Mutating a minibinder against a 4-oxalocrotonate tautomerase-like protein

The surface covered by this 72-residue minibinder consisted mainly of an exposed β-strand and the largely nonpolar face of a neighboring helix. It belonged to a 4-oxalocrotonate tautomerase-like domain-containing protein from Eubacteriales. All structures and binding outcomes described here came from computational prediction rather than measurement.

Target sequence: MPYMCTIQMPMGKPKELIEKTMVDVSEVLIRNFETKPKQVRVIVDELPQNRYIIGGVMADEMPEFNGSEESEQA

Starting binder: SSDDFKLEIKIQVNGNHEDGIIYLPLPAKIKKDPEKLLKELLRILKKLSDGKASFSYSISTSDGKKIKFYKN

Co-folded model of the target and the binder:
């Protein structure tokens, strides 16, 4: 049975960084689990910041999540 | 074979909020000595969070009984 690694993160991180993370996590798991590569699956679940709330504060109102500045406000 | 174990890593930026969660089933052999795996994973996750994250993590059985709990 495959090992399914699920990574939930806020939407907006650079695509290349997410892809690098998925590859690197897969390699770490294959090596540490000492298993066939096809037994490790990595899934990223990106959370829209208007569907994610922390302690009553919307994620899209937090500076930590608004590091992307290519999009205009509103 | 082995009991199903799960690693949960909560990612917090600047210590004040969660930037993400990782769910990972673990083979039983990793349960006994998870520190190498955690070190390697946390290095990757720190890059994902631009070096700003702190982490807390726990290992539990698939029925939710916590076995280990760590705070960075």
């Amino acid at each position: 049975m495959p090992y399914m690694c699920t990574i939930q993160m806020p939407m907006g991180k650079p695509k290349e960084l997410i892809e690098k993370t998925m590859v690197d996590v897969s390699e770490v798991l294959i090596r540490n689990f000492e298993t066939k590569p096809k037994q490790v699956r990595v899934i990223v679940d990106e959370l829209p910041q208007n569907r994610y709330i922390i302690g009553g504060v919307m994620a899209d109102e937090m500076p930590e999540f608004n590091g992307s500045e290519e999009s205009e406000q509103a | 074979s082995s009991d199903d174990f799960k690693l949960e890593i909560k990612i917090q930026v600047n210590g004040n909020h969660e930037d993400g969660i990782i769910y990972l089933p673990l083979p039983a052999k990793i349960k006994k000595d998870p520190e190498k795996l955690l070190k390697e994973l946390l290095r990757i996750l720190k890059k994902l969070s631009d070096g700003k994250a702190s982490f807390s993590y726990s290992i539990s059985t698939s029925d939710g009984k916590k076995i280990k709990f760590y705070k960075n």

At the start, I21 and Y23 on the binder's second strand made backbone hydrogen bonds with target Q8 and T6. The binder's first helix met target N32, F33 and E34, while its second lay along the target helix.

1. I22A, in the second strand, improved predicted binding and was carried forward. Alanine still rested against target I7, and binder H17 gained a hydrogen bond to target E64. The smaller side chain may have let the paired strands settle together more easily.

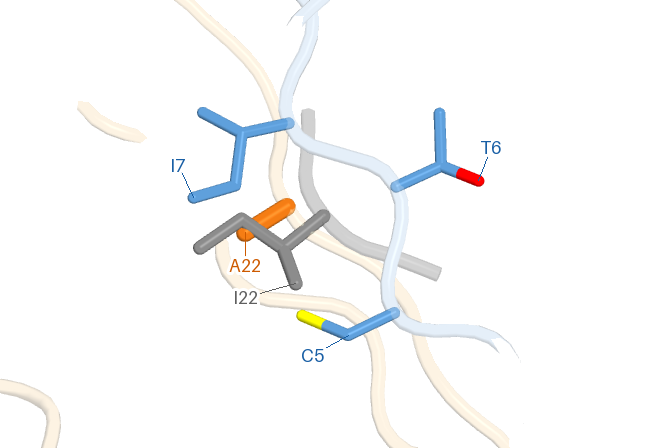
I22A beside target C5, T6 and I7, with the old side chain gray, the new one orange and target residues blue. These views use one predicted model apiece and draw its polar contacts as dashes; only those that persist from model to model count as bonds in the text.

2. Next along the strand, Y23V left predicted binding essentially unchanged and was not kept. Valine lost tyrosine's packing against target T6 but retained the backbone hydrogen bond, suggesting that the ring contributed little.

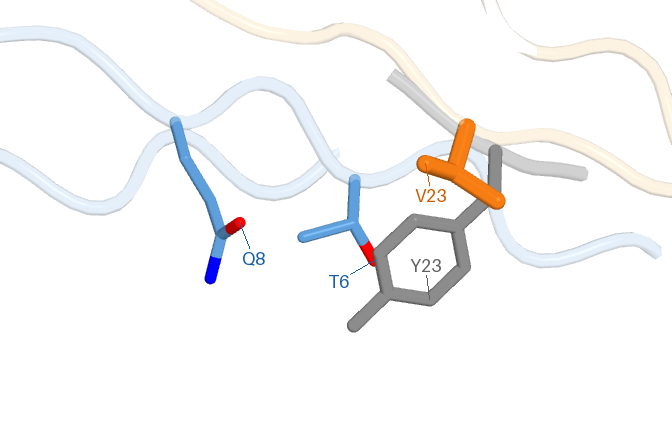
Y23V with target T6 and Q8.

3. I21T, on the same strand, greatly reduced predicted binding. The binder adopted a different pose, and the backbone bond from this position to target Q8 disappeared. Threonine can make that bond too, so its greater polarity may have disturbed the strand indirectly.

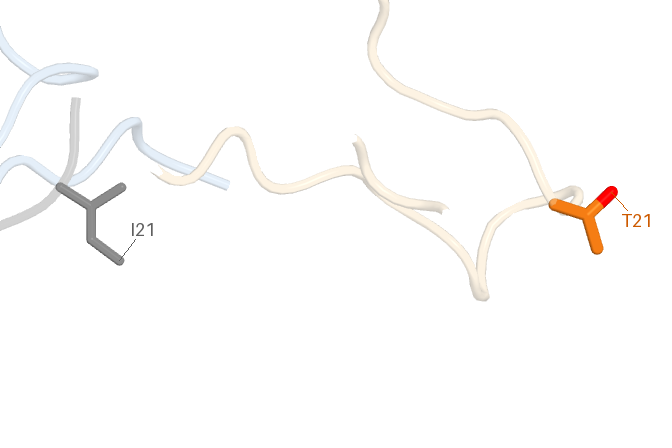
I21T in an overlay of the two binders.

4. With K32D, in the first helix, predicted binding fell sharply. The lysine had no consistent contact with the target, yet the mutant could not be placed reliably. The contacts did not explain why this charge reversal mattered.

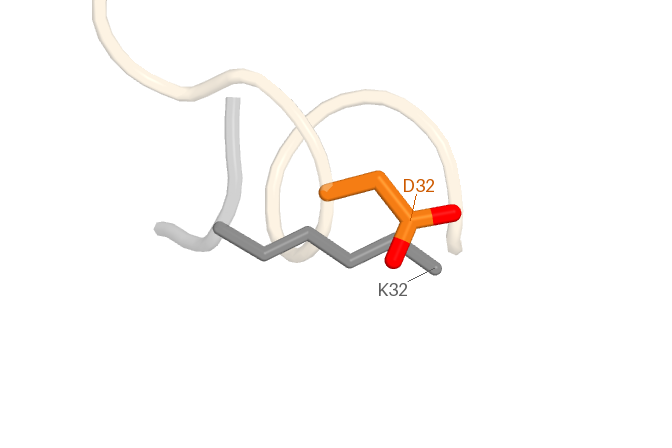
The site of K32D on the binder.

5. The loop mutation H17P strongly reduced predicted binding. Histidine had touched target M62 and E64, hydrogen bonding to the latter, whereas proline made no lasting contact and the binder sat differently. The lost contacts or proline's restricted backbone could have been responsible.

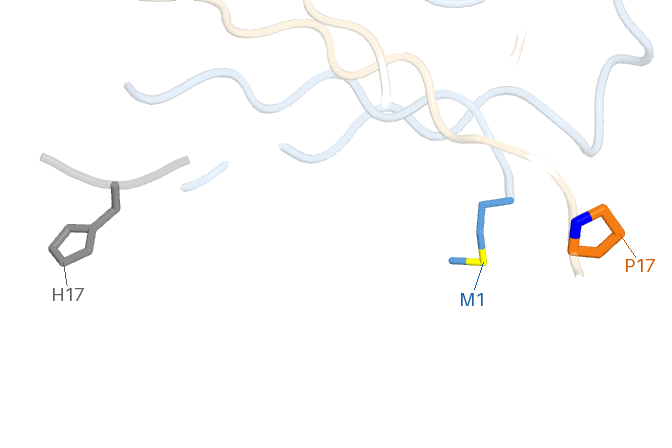
H17P in an overlay of the binders, with target M1.

6. L45F, in the second helix, made no appreciable difference to predicted binding. Leucine had only grazed target I7, while phenylalanine packed against target I7, T21 and V25. Meanwhile, binder H17 lost contacts, possibly offsetting the added packing. The best design so far still carried only I22A.

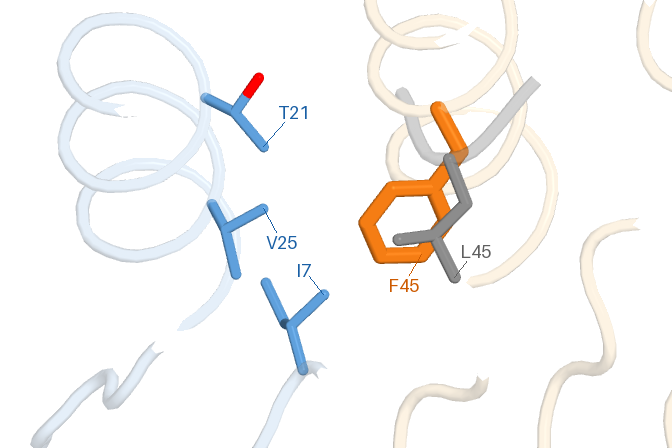
L45F with target I7, T21 and V25.

7. Predicted binding was greatly reduced by L37M/K47R/L48R, all in the second helix, and no dependable pose emerged. Previously, binder L37 had touched target N32, binder K47 had brushed target L17, and binder L48 had nestled among target M9, K13 and L17. A charge in that largely nonpolar pocket was a plausible cause, but the three mutations were not separated.

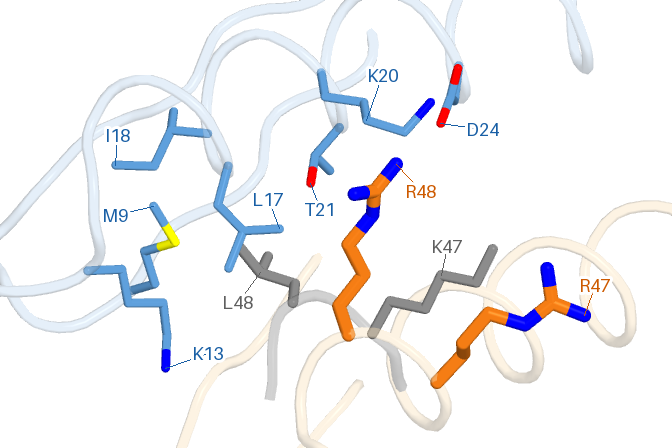
K47R and L48R laid onto the earlier pose, with target M9, K13, L17, I18, K20, T21 and D24.

8. V13L, in the first strand, reduced predicted binding by a wide margin. Valine had made no regular target contact, but leucine reached target Y3 in a shifted pose, where binder K10 and Q12 paired with target T6 and M4. Binder D19 lost its salt bridge to target K13, and binder H17 also lost contacts. The new pairing apparently did not compensate for the arrangement it disturbed.

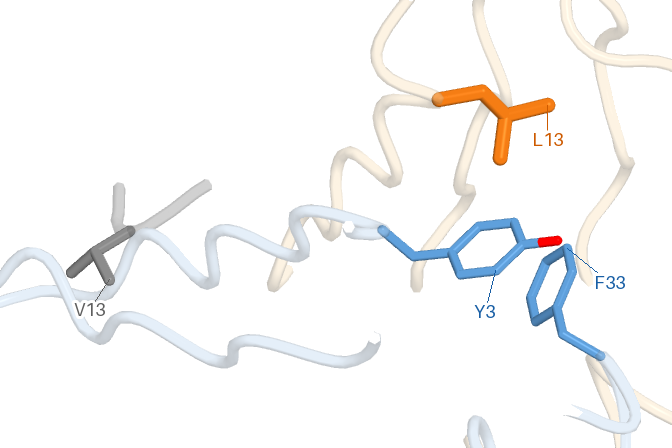
V13L in an overlay of the binders, with target Y3 and F33.

9. K29P, in the first helix, brought a large reduction in predicted binding. Lysine had lain against target F33, hydrogen bonded to its backbone and formed a salt bridge with target E34. Proline merely touched that glutamate. It lacks both a charge and a hydrogen bond donor, which probably explained the loss.

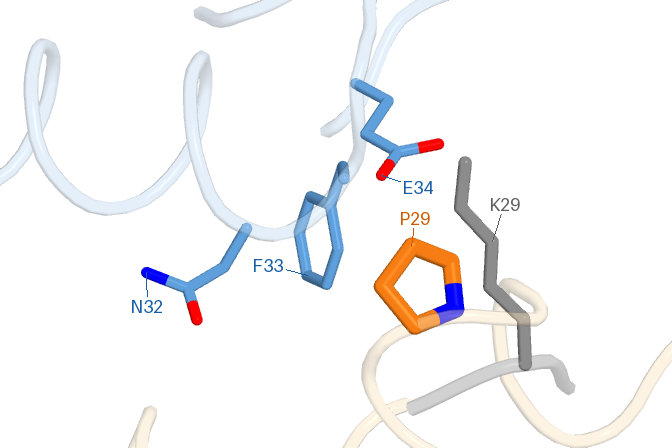
K29P with target N32, F33 and E34.

10. N16E/G20I/L24V improved predicted binding, and all three mutations joined I22A in the best design so far. Binder position 16, in a loop, had no stable target contact before or after. On the second strand, isoleucine packed against target K13, where glycine had only skimmed target Q8, M9 and P10. Valine kept leucine's contact with target L29 but gave up target C5 and F33. Redistributing bulk along the strand may have helped, though no single mutation could be credited.

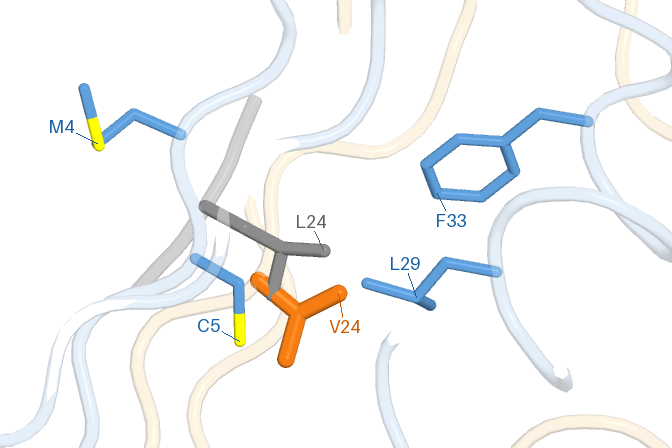
L24V with target M4, C5, L29 and F33.

11. H17P, repeated on this newer design, left predicted binding about the same and was not retained. Histidine now lay against target F65, and proline kept that contact while adding target I54. The contrast with step 5 suggested that the intervening mutations had changed what the loop could accept.

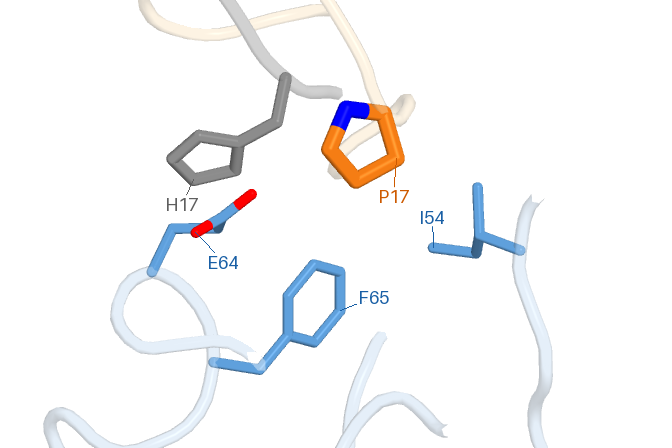
H17P with target I54, E64 and F65.

12. D19S/A22K/L26I, all in the second strand, sharply reduced predicted binding. Serine lost the salt bridge to target K13, lysine lost alanine's light contact with target T6 and I7, and isoleucine stayed against target F33. The pose shifted, breaking the backbone bond between binder I21 and target Q8. A long, charged residue at position 22 may have disrupted strand pairing, but it was not tested alone.

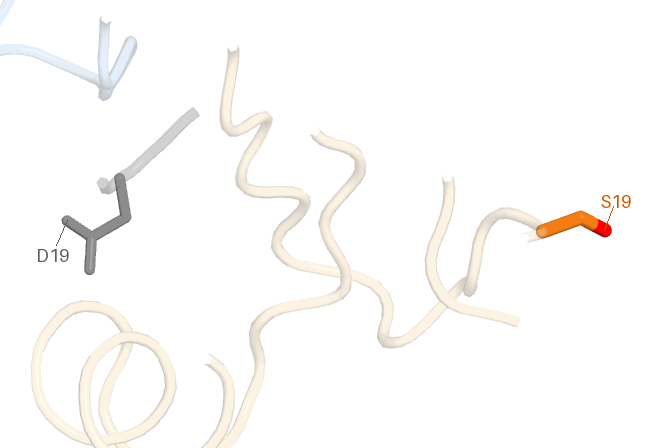
D19S in an overlay of the two binders.

13. Predicted binding was effectively unchanged by Y23R, so tyrosine stayed. Arginine preserved the backbone bond to target T6 but lost the packing against target Q8, which binder I21 picked up. As in step 2, the backbone seemed to matter more here than the side chain.

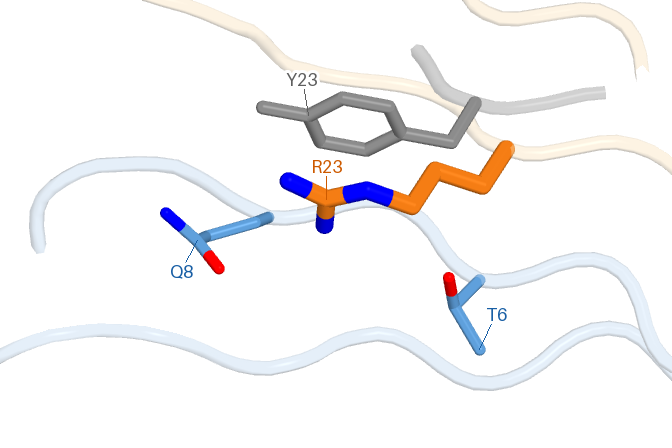
Y23R with target T6 and Q8.

14. I21V left predicted binding roughly level and was not adopted. The backbone bond to target Q8 survived. Valine resembles threonine in shape but is nonpolar, so the difference from step 3 suggested a preference for nonpolar residues, although the parent designs differed.

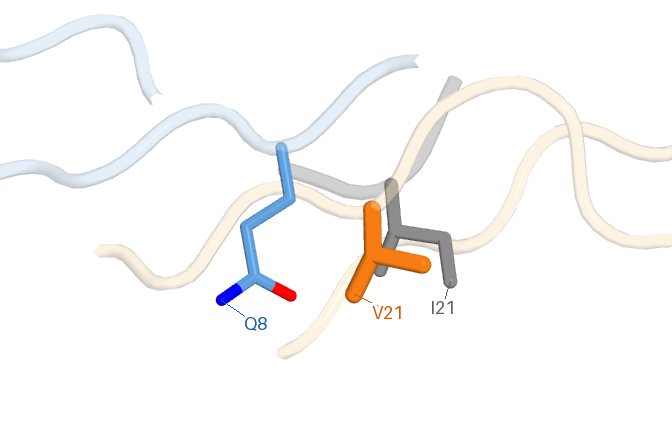
I21V with target Q8.

15. After E40A, in the second helix, predicted binding was about unchanged, and glutamate was retained. Alanine still touched target V28 but could not form the salt bridge to target R31. That bridge apparently added little, as often happens when water competes for the charges.

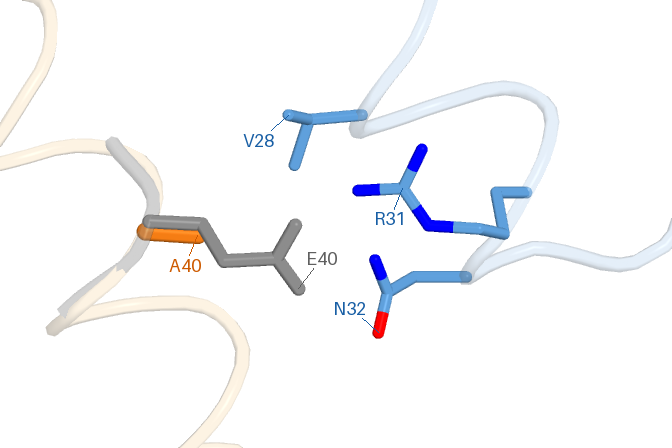
E40A with target V28, R31 and N32.

16. L48D, farther along that helix, severely reduced predicted binding and left the binder's placement uncertain. Leucine had been surrounded by target M9, K13, L17, I18 and T21. Aspartate is short and costly to bury, so this result, consistent with step 7, pointed to a pocket that disfavored charge.

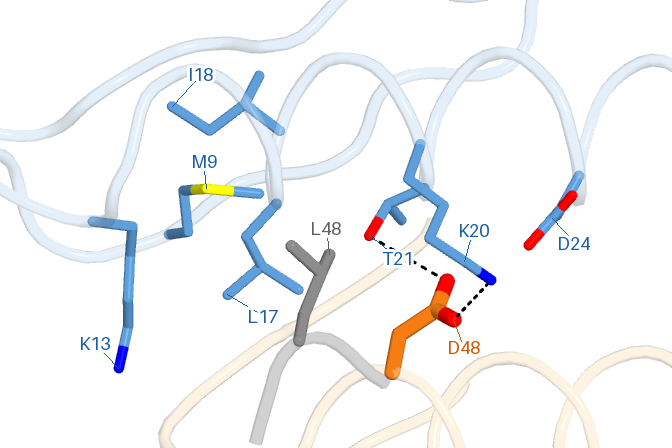
L48D with target M9, K13, L17, I18, K20, T21 and D24.

17. L26A, at the end of the second strand, improved predicted binding and entered the best design so far. Alanine maintained the contact with target F33. At the strand's other end, binder E18 met target P10 and replaced binder D19 in the salt bridge to target K13, while that aspartate gained a hydrogen bond to target Y52. Removing bulk may have allowed the whole strand to reseat.

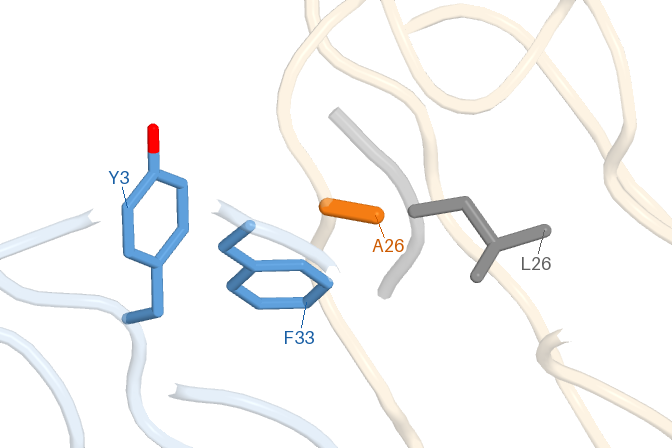
L26A with target Y3 and F33.

18. A26V reduced predicted binding, so alanine remained. Both residues touched target F33, and the contacts alone did not explain the difference. Because alanine outperformed both leucine and valine, space here was probably limited.

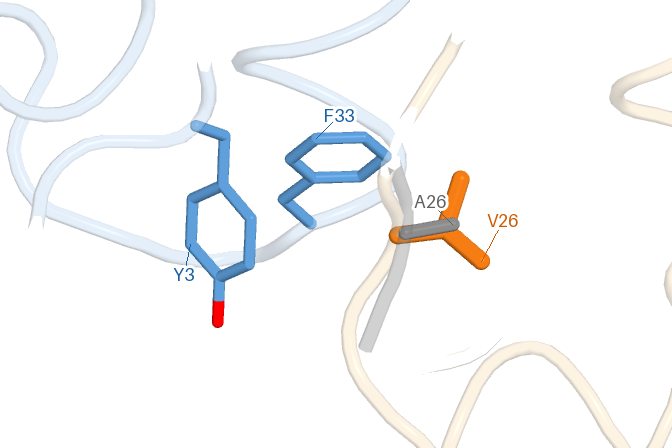
A26V with target Y3 and F33.

The best design overall came from step 17 and carried N16E/G20I/I22A/L24V/L26A. Its predicted binding was greatly improved over the start, and its interface was modelled with confidence.

Final binder: SSDDFKLEIKIQVNGEHEDIIAYVPAPAKIKKDPEKLLKELLRILKKLSDGKASFSYSISTSDGKKIKFYKN

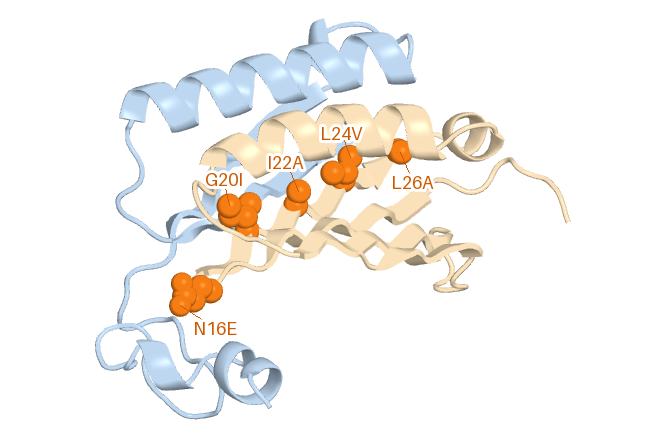
The final complex, with the target pale blue, the binder pale orange and side chains that differ from the start as orange spheres.

Against this target, the predictions favored a binder strand paired with target Q8 and T6 through the backbone of positions 21 and 23. Binder position 21 accepted isoleucine or valine, position 23 tolerated varied side chains, and positions 22 and 26 did best with alanine. The binder's I20 and V24 were supported only as a group with its E16. Nonpolar binder residues L41, I44 and L48 covered the target helix, while binder P27, I30 and the positively charged K29 gathered around target F33, with the lysine also reaching target E34. The predictions argued against charge at binder position 48, proline at 29 and threonine at 21, and also against V13L and K32D, even though both positions began outside the interface.